# Substitutions in a minibinder against a MarR-type protein

The target was an HTH marR-type domain-containing protein from the Parcubacteria group, possibly a single domain of it. The site was a largely helical surface mixing aromatic and charged side chains. The starting design, a 67-residue minibinder, met it with two helices and their connecting loop.

Target sequence: MHSHTHDSEAVARAASRFFALRGAVRTKLAQGQRLGSSAWLRIETLKFITDYHHPTMGDVAEYFSITAPSATSLVTGLVRDGLVVRTRDPRDRRIARLSLSRAGKAKLEKILTRGTAIFDELFAQLSVAELAQFTETLERILCAARE

Starting binder sequence: SEVEEAAEDLAEHVVQGALARARIVRYGRKKKIPPEETRRHLAKHRREFLAGLMIQLAALEEAIRRQ

Predicted structure:
């Protein structure tokens, strides 16, 4: 991958369109909440439990590539905060499975629906392939900016 | 400061997005999850990552404006 030289008008048009997109997102975020870095692992854990259907504590450790004590600490905090529930496996009552509580489902839905609904509306014109290409292009730009 | 915190949140989002993608692929392979199911998880992740990225960019701009 190497950088290209573009005429100044093409760059100005791209910047103008990007800032217009950012403005549209800002308008829809009037009641949205920022996702702080301290919450990222907890949110990802709620998503994992939802997406992979009643995982065990061992599955959490494996998914995040963390130690068993770390996974236990993470999940116990979520249980203490009322977001996750341990239940017995119906086929083997010695196995504890994880699911979201009502409060956990509501919290995750609020975060995901607000975020994805905004972009579902904005990106409704794009095909799946176009959205994937947009995301890849944006990741390349952001990686370059971080350097 | 508020600007520094927003910038750190943005950087963390990018890093965690890349790690999450890798986790989805690795876990799907290790657990022998059907490839079409892993593709659905990746598609969901992609949409969520982009949405969060734009939210974090907007938050950084807001913090700068309030500075």
């Amino acid at each position: 991958m190497h950088s290209h030289t573009h005429d100044s008008e093409a760059v100005a048009r791209a910047a103008s369109r990007f800032f217009a997109l950012r403005g549209a997102v800002r308008t829809k975020l009037a009641q949205g909440q920022r996702l702080g870095s301290s919450a990222w692992l907890r949110i990802e854990t709620l998503k994992f439990i939802t997406d992979y259907h009643h995982p065990t504590m061992g599955d959490v450790a494996e998914y995040f590539s963390i130690t068993a004590p770390s996974a236990t600490s993470l999940v116990t905090g979520l249980v203490r905060d009322g977001l996750v529930v341990r239940t017995r496996d119906p086929r083997d009552r010695r196995i504890a499975r994880l699911s979201l509580s009502r409060a956990g489902k509501a919290k995750l839905e609020k975060i995901l629906t607000r975020g994805t609904a905004i972009f579902d509306e904005l990106f409704a014109q794009l095909s799946v392939a176009e959205l994937a290409q947009f995301t890849e292009t944006l990741e390349r730009i952001l990686c370059a900016a971080r350097e | 400061s508020e600007v520094e915190e927003a910038a750190e949140d943005l950087a963390e989002h990018v890093v965690q997005g890349a790690l999450a993608r890798a986790r989805i692929v690795r876990y799907g392979r290790k657990k022998k999850i059907p490839p079409e199911e892993t593709r659905r998880h990746l598609a969901k992740h992609r949409r969520e990552f982009l949405a969060g990225l734009m939210i974090q960019l907007a938050a950084l701009e807001e913090a700068i404006r309030r500075q």

All structures and outcomes here were computed, and none was tested experimentally. Each step applied substitutions to the baseline, the best binder so far, and was compared with it.

## 1. K30G and A51L

Binder Lys30 formed a salt bridge with target Glu62, and binder Ala51 rested against target Gly115 and Phe119. With K30G and A51L, binding was predicted to be looser than the baseline's. No reliable bound structure emerged, and the pair was dropped. Glycine removed a charge and tends to destabilize helices, while leucine may have crowded a close contact. Either could have been responsible.

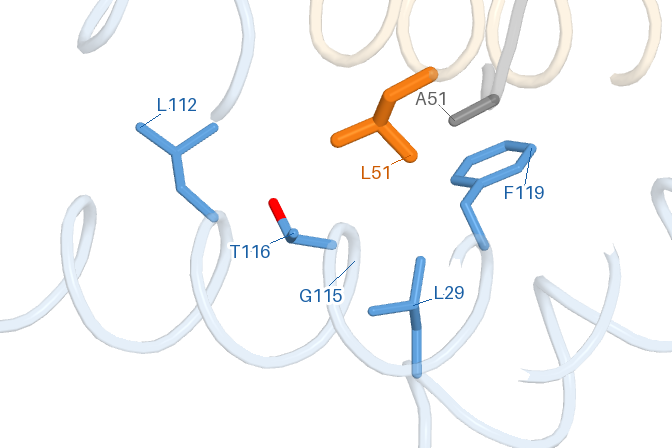
A51L near target Leu112, Gly115, Thr116 and Phe119, with the old side chain gray, the new one orange and target residues blue. Each close-up shows one of several predicted models, with close polar atoms joined by dashes; some don't hold up in repeat predictions, and the text doesn't count them.

## 2. R26L, Y27H and F49Y

Binder Arg26 hydrogen-bonded to target Ser65 and the Tyr63 backbone. Binder Tyr27 lay against target Phe48, Tyr52 and Tyr63, and binder Phe49 against target Thr135. The computed outcome of R26L, Y27H and F49Y was a decline in binding. The variant could not be placed with confidence and was discarded. Leucine cannot supply arginine's hydrogen bonds, and histidine probably covered the aromatic cluster less well.

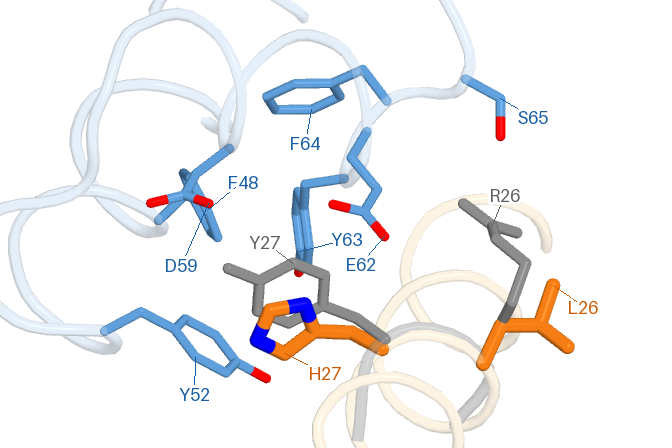
Y27H and R26L near target Phe48, Tyr52, Tyr63 and Ser65.

## 3. D9G, F49S and E61I

Binder Asp9 grazed target Leu35, binder Phe49 touched target Thr135, and binder Glu61 had no lasting partner. D9G, F49S and E61I were predicted to leave binding about unchanged, so the baseline stayed.

The binder shifted. Its Gly9 and Ser49 had no consistent contacts, but its Ile61 met target Phe18 and Phe19. Binder Arg21 gained a salt bridge to target Glu139, and binder His45 a hydrogen bond to target Glu44. These gains may have offset the lost packing.

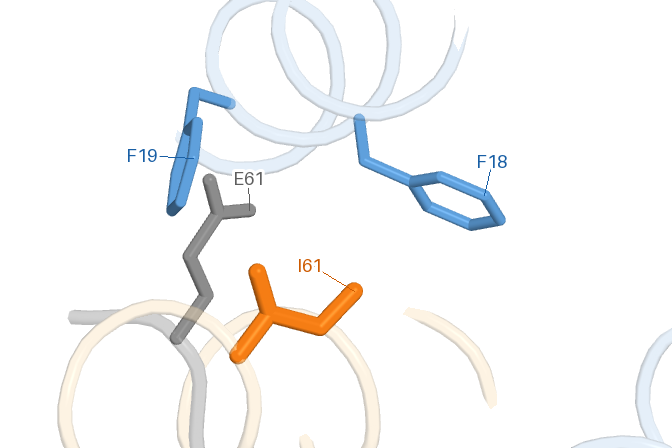
E61I beside target Phe18 and Phe19.

## 4. A20S and Q56E

Binder Ala20 brushed target Glu44 and Tyr63, while binder Gln56 had no regular contact. If tested, A20S with Q56E was expected to come out ahead of the baseline, and both were carried forward.

Binder Ser20 hydrogen-bonded to target Glu44, and binder Arg21 paired with target Glu139. Binder Glu56 remained without a partner. A small hydroxyl plausibly suited the nearby carboxylate, although the two substitutions were not tried separately.

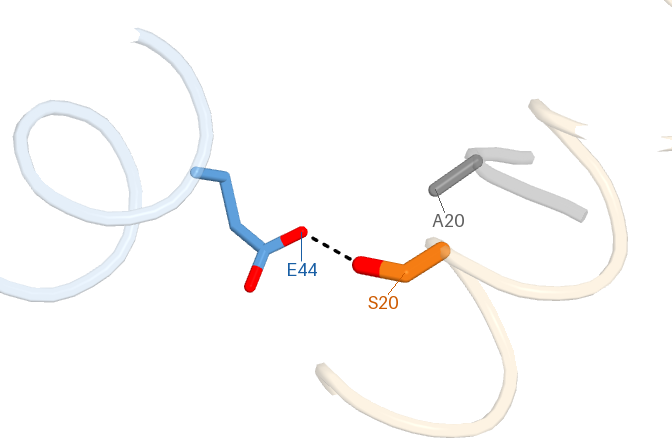
A20S beside target Glu44.

## 5. E8D, L53F and I55V

Binder Glu8 had no steady partner, binder Leu53 skimmed target Leu138, and binder Ile55 leaned on target Arg114. The binder with E8D, L53F and I55V was predicted to bind less avidly than the baseline and was set aside.

Its Asp8 stayed free, its Phe53 reached target Phe18, Leu138 and Leu142, and its Val55 met target Leu29. Binder Leu57 and Glu61 also engaged target Arg22 and Arg26, respectively. These added contacts did not explain the decline.

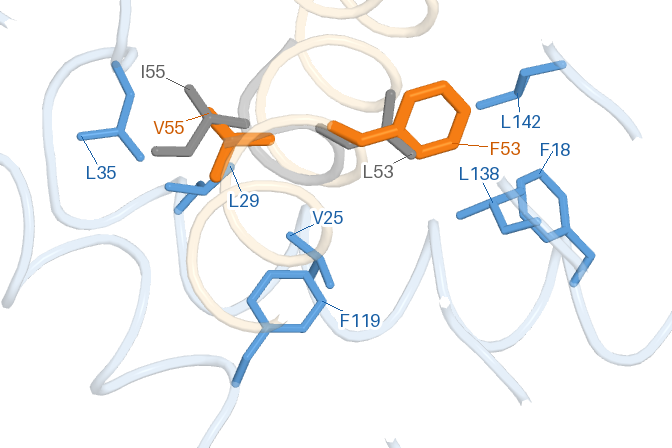
I55V and L53F near target Phe18, Leu29, Leu138 and Leu142.

## 6. H41R and L60F

Binder His41 sat against target Asp51 and Tyr52, whereas binder Leu60 made no lasting contact. H41R with L60F probably loosened binding, according to the prediction, and was not kept. The bound arrangement became uncertain. Arginine could in principle pair with the aspartate, but may have fitted less well than the compact ring. The bulkier phenylalanine could also have contributed.

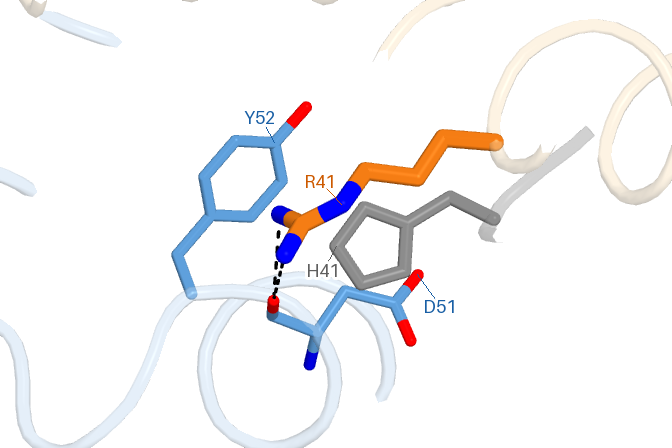
H41R beside target Asp51 and Tyr52.

## 7. Y27I, K30R and R46S

Binder Tyr27 occupied the target's aromatic cluster, binder Lys30 paired with target Glu62, and binder Arg46 touched target Ala132 and Thr135. The modelled result of Y27I, K30R and R46S was a large decline in binding. No dependable complex was obtained, and the baseline stood. K30R preserved the charge, so losing the tyrosine ring or the Arg46 packing seemed the likelier cause.

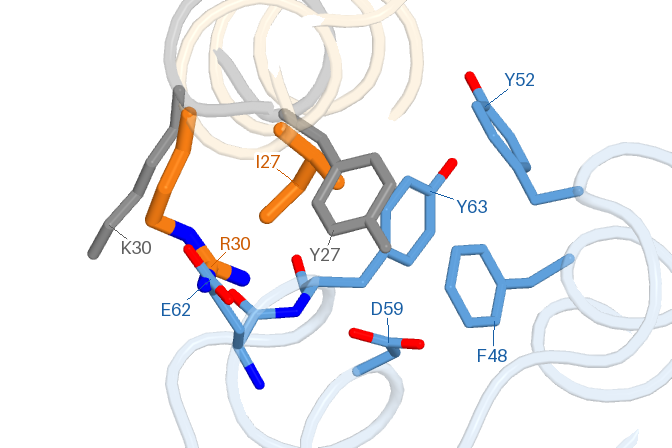
Y27I and K30R near target Phe48, Tyr52, Glu62 and Tyr63.

## 8. V15D, I24W and Y27V

Binder Val15 lightly touched target Arg146, and binder Ile24 grazed target Tyr52 and Tyr63, part of the cluster holding binder Tyr27. V15D, I24W and Y27V were predicted to weaken binding greatly. They yielded no trustworthy placement and were dropped. Valine probably left the cluster underfilled, and a tryptophan one helical turn away did not rescue the design and may have crowded it.

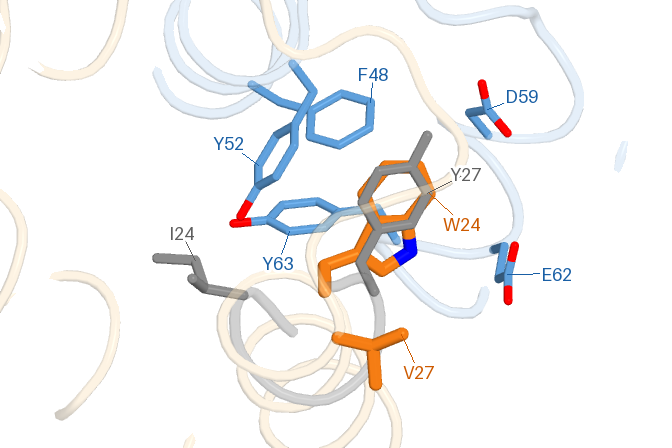
I24W and Y27V near target Phe48, Tyr52 and Tyr63.

## 9. E56K

Binder Glu56 had no consistent contact with the target. In a binding test, E56K was expected to fall far behind the baseline. The variant had no well-defined position, and glutamate was retained.

Lost contacts could not explain this result. Glutamine and glutamate had both been accommodated here, so the positive charge may have been unwelcome, perhaps through repulsion from nearby target Arg114.

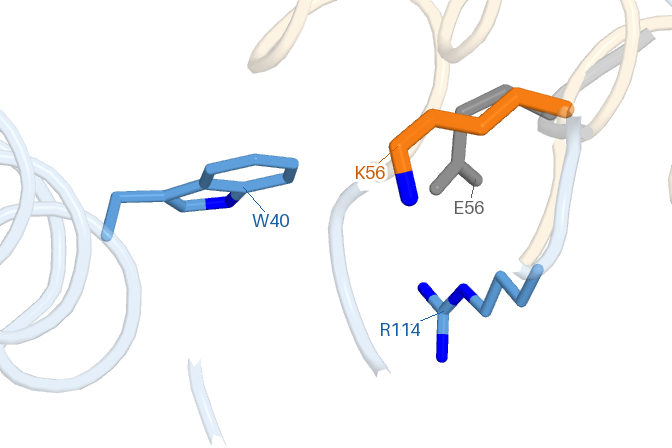
E56K near target Trp40 and Arg114.

## 10. Y27M, K31T and E61R

Binder Tyr27 contacted target Phe48, Tyr52 and Tyr63, binder Lys31 bridged to target Asp59 and Glu62, and binder Glu61 was unpaired. With Y27M, K31T and E61R, the binder was predicted to bind far less avidly than the baseline. It gave no convincing complex and was discarded. Threonine could not preserve the salt bridges, and flexible methionine was probably a poor stand-in for a flat ring.

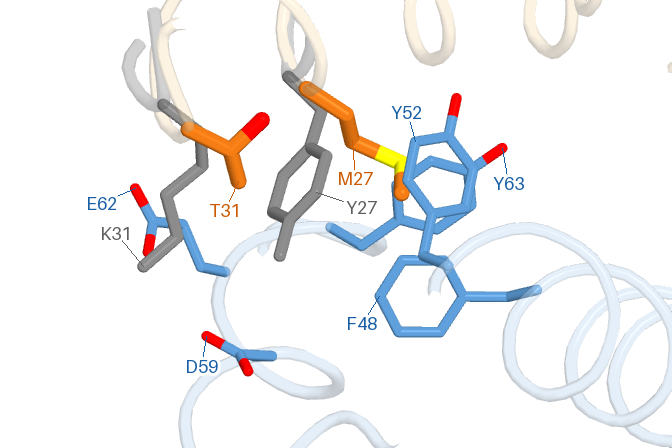
Y27M and K31T near target Phe48, Tyr52, Asp59, Glu62 and Tyr63.

## 11. H13F

Binder His13 lay against target Trp40. H13F was predicted to bind far more tightly than the baseline, and replaced it.

Binder Phe13 kept the Trp40 contact while the binder shifted. Binder Ala58 now met target Leu29, and binder Glu61 formed a salt bridge with target Arg26. Binder Val14, Arg21 and Arg46 left target Leu142, Glu139 and Ala132, respectively. The gain belonged to this one substitution, probably because a nonpolar ring suited the tryptophan better and favored the new seating.

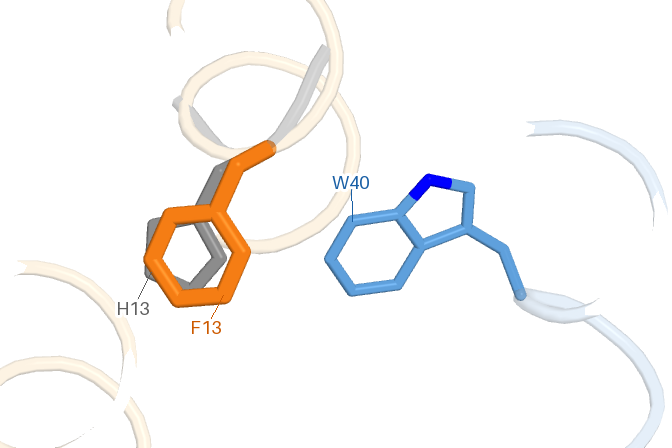
H13F beside target Trp40.

## 12. R23H and I24M

Binder Arg23 stretched along target Tyr63 and Phe64, and binder Ile24 just reached target Tyr52 and Tyr63. For R23H with I24M, the computed outcome was a steep decline in binding. Neither was kept, and the binder's placement was unresolved. Histidine may have been too short to cover the rings as arginine had, though methionine's share was unknown.

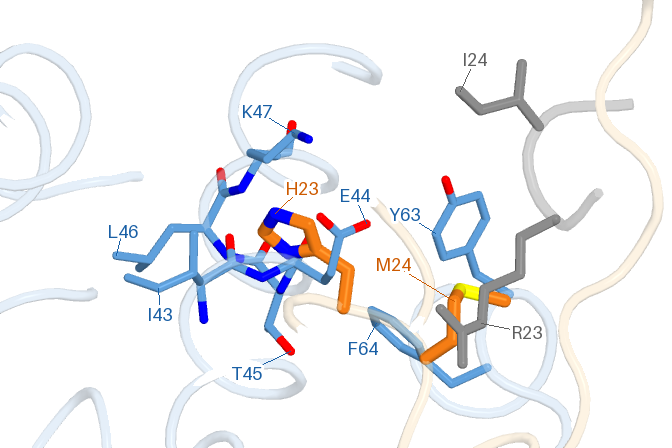
R23H and I24M near target Glu44, Lys47, Tyr63 and Phe64.

## 13. E48R, I55V and A59Q

Binder Glu48 paired with target Lys47 and touched Leu112. Binder Ile55 contacted target Leu29, Arg34 and Arg114, and binder Ala59 also met Arg34. E48R, I55V and A59Q were predicted to strengthen binding, and all three entered the baseline.

Binder Arg48 formed a salt bridge with target Asp51 while retaining Leu112, and binder Val55 kept only target Arg114. Binder Gln59 rested on target Ala30 and hydrogen-bonded to the Gly32 backbone. Binder Glu56 now paired with target Arg114, consistent with the repulsion proposed in step 9. The new polar contacts may have helped together. I55V had also appeared in step 5, so its own value remained unclear.

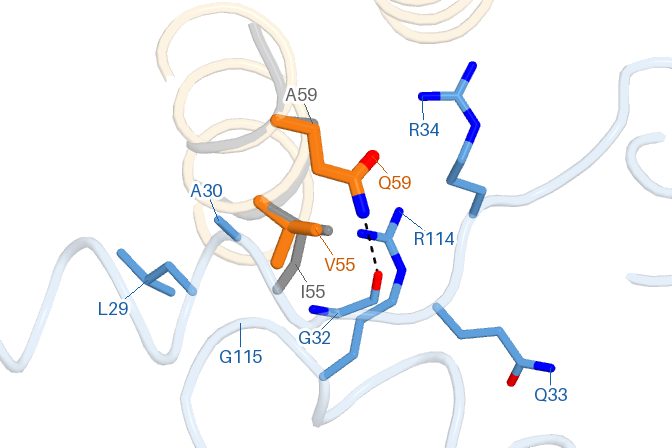
I55V and A59Q near target Leu29, Ala30, Gly32, Arg34 and Arg114.

## 14. D9E, E12S and F13Q

Binder Asp9 formed a salt bridge with target Arg34, while binder Glu12 and Phe13 lay against target Trp40. If tested, D9E, E12S and F13Q were expected to trail the baseline badly. No reliable binding arrangement was found, and they were dropped. D9E kept the charge, but the other two probably uncovered the tryptophan, in keeping with the preference for phenylalanine in step 11.

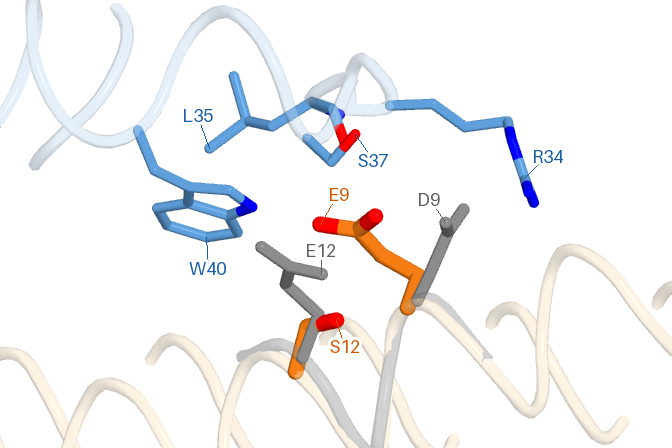
D9E and E12S near target Arg34, Ser37 and Trp40.

## 15. V15R, A51P and E62A

Binder Val15 had no regular partner, binder Ala51 brushed target Leu112, Gly115 and Thr116, and binder Glu62 touched target Ala30. The binder with V15R, A51P and E62A was predicted to bind more avidly than the baseline and took its place.

Binder Arg15 stayed free, binder Pro51 settled against target Gly115 and Thr116, and binder Ala62 only grazed target Ala30. Binder Asp9 gained contact with target Gly36 and a hydrogen bond to the Ser37 backbone, and binder Gln16 reached target Glu44. Proline usually strains a helix, but its compact ring may have suited this close approach better than the leucine of step 1. Neither was tried alone.

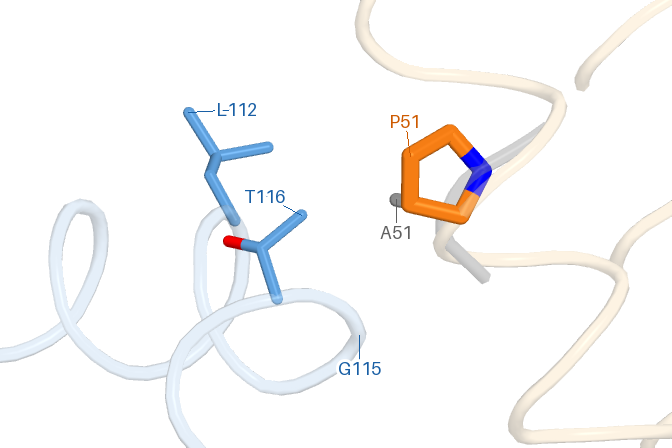
A51P beside target Leu112, Gly115 and Thr116.

## 16. E5I

Binder Glu5 formed a salt bridge with target Arg34. E5I was predicted to make binding far looser than the baseline's, so glutamate stayed. The complex could no longer be modelled confidently. Isoleucine cannot pair with arginine, which suggested that this salt bridge helped anchor the start of the binder's first helix.

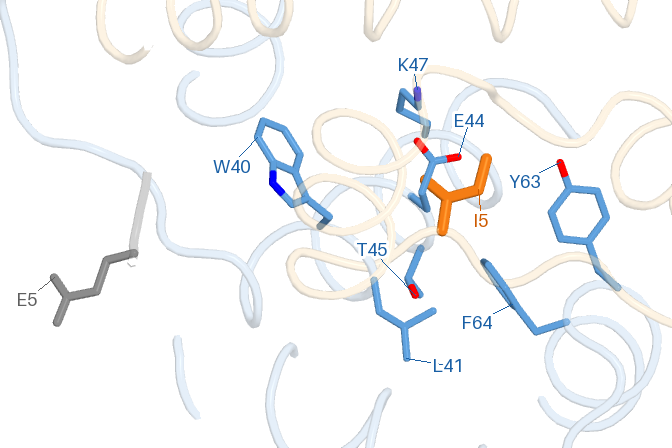
E5I, with target residues including Trp40, Glu44, Lys47 and Tyr63.

## 17. R48H

Binder Arg48 paired with target Asp51 and rested on Leu112. The computed outcome of R48H was essentially no change in binding, and arginine was retained.

Binder His48 kept the Leu112 contact but not the salt bridge. Binder Val55 gained target Leu29, while binder Gln16 lost target Glu44. The salt bridge from position 48 therefore appeared dispensable.

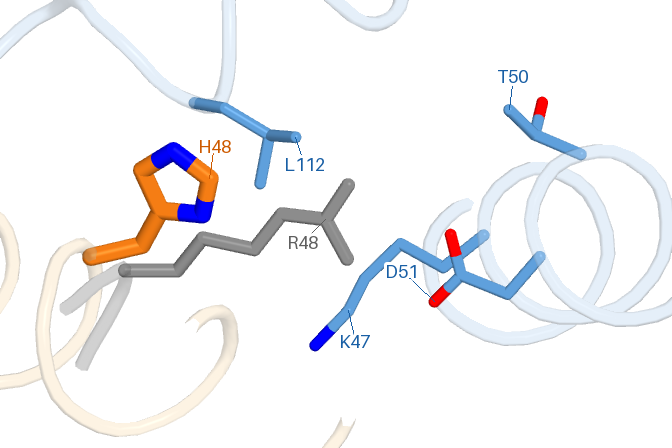
R48H beside target Lys47, Asp51 and Leu112.

## 18. I33T and R48F

Binder Ile33, in the loop, lay against target Tyr52, and binder Arg48 contacted target Asp51 and Leu112. I33T with R48F was predicted to weaken binding sharply. The pair gave no credible bound structure and was not adopted. Given step 17, the lost salt bridge was an unlikely sole cause. Threonine may have covered Tyr52 poorly, or phenylalanine may have been too nonpolar beside target Lys47 and Asp51.

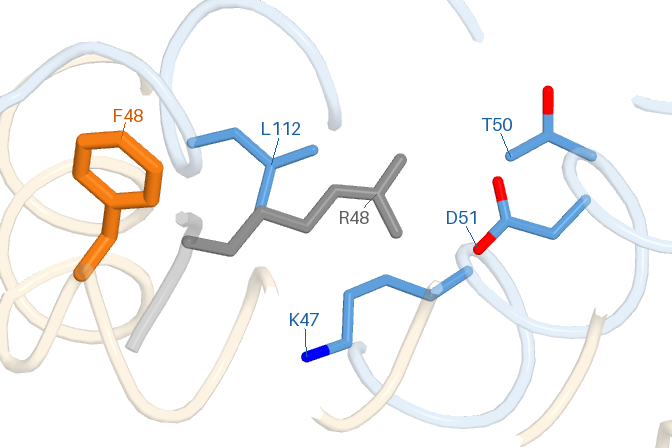
R48F near target Lys47, Asp51 and Leu112.

## The final design and the target's preferences

The best design came from step 15 and carried H13F, V15R, A20S, E48R, A51P, I55V, Q56E, A59Q and E62A. It was predicted to bind far better than the starting design, with a confidently modelled interface.

Final binder sequence: SEVEEAAEDLAEFVRQGALSRARIVRYGRKKKIPPEETRRHLAKHRRRFLPGLMVELAQLEAAIRRQ

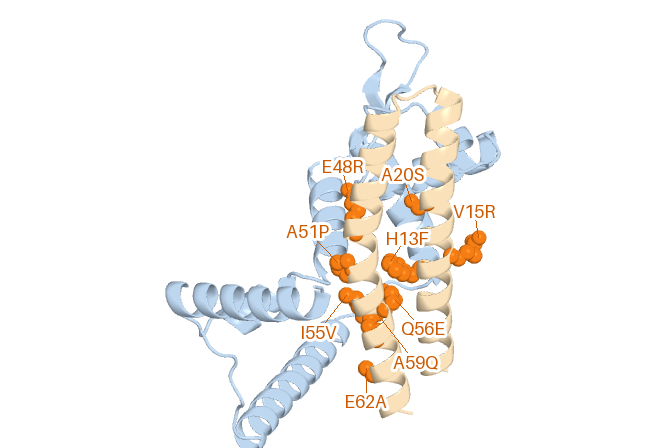
The whole final complex, with the target pale blue, the binder pale orange and side chains that differ from the start as orange spheres.

On the binder's first helix, the predictions most clearly favored phenylalanine at position 13 against target Trp40 and an acid at position 5 facing target Arg34. Binder Asp9, Glu12 and Gln16 completed this patch, and binder Ser20 offered a hydroxyl to target Glu44.

The target's aromatic surface of Phe48, Tyr52, Tyr63 and Phe64 appeared to want rings and long or hydrophobic side chains, supplied by binder Arg23, Tyr27, Ile33 and His41. Every variant that replaced Tyr27 was predicted to bind worse, though each carried other substitutions. Nearby, the models favored keeping a hydrogen-bond donor at binder position 26 for target Ser65 and the Tyr63 backbone, and lysines at binder positions 30 and 31 toward target Asp59 and Glu62.

On the second helix, the favored design placed compact Pro51 against target Gly115 and Thr116, and its Glu56 and Glu61 opposite target Arg114 and Arg26, respectively. Binder position 48 accepted arginine or histidine against target Leu112. The predictions argued most directly against lysine at binder position 56 and isoleucine at position 5, and more tentatively against shrinking the side chains that covered the target's aromatic rings.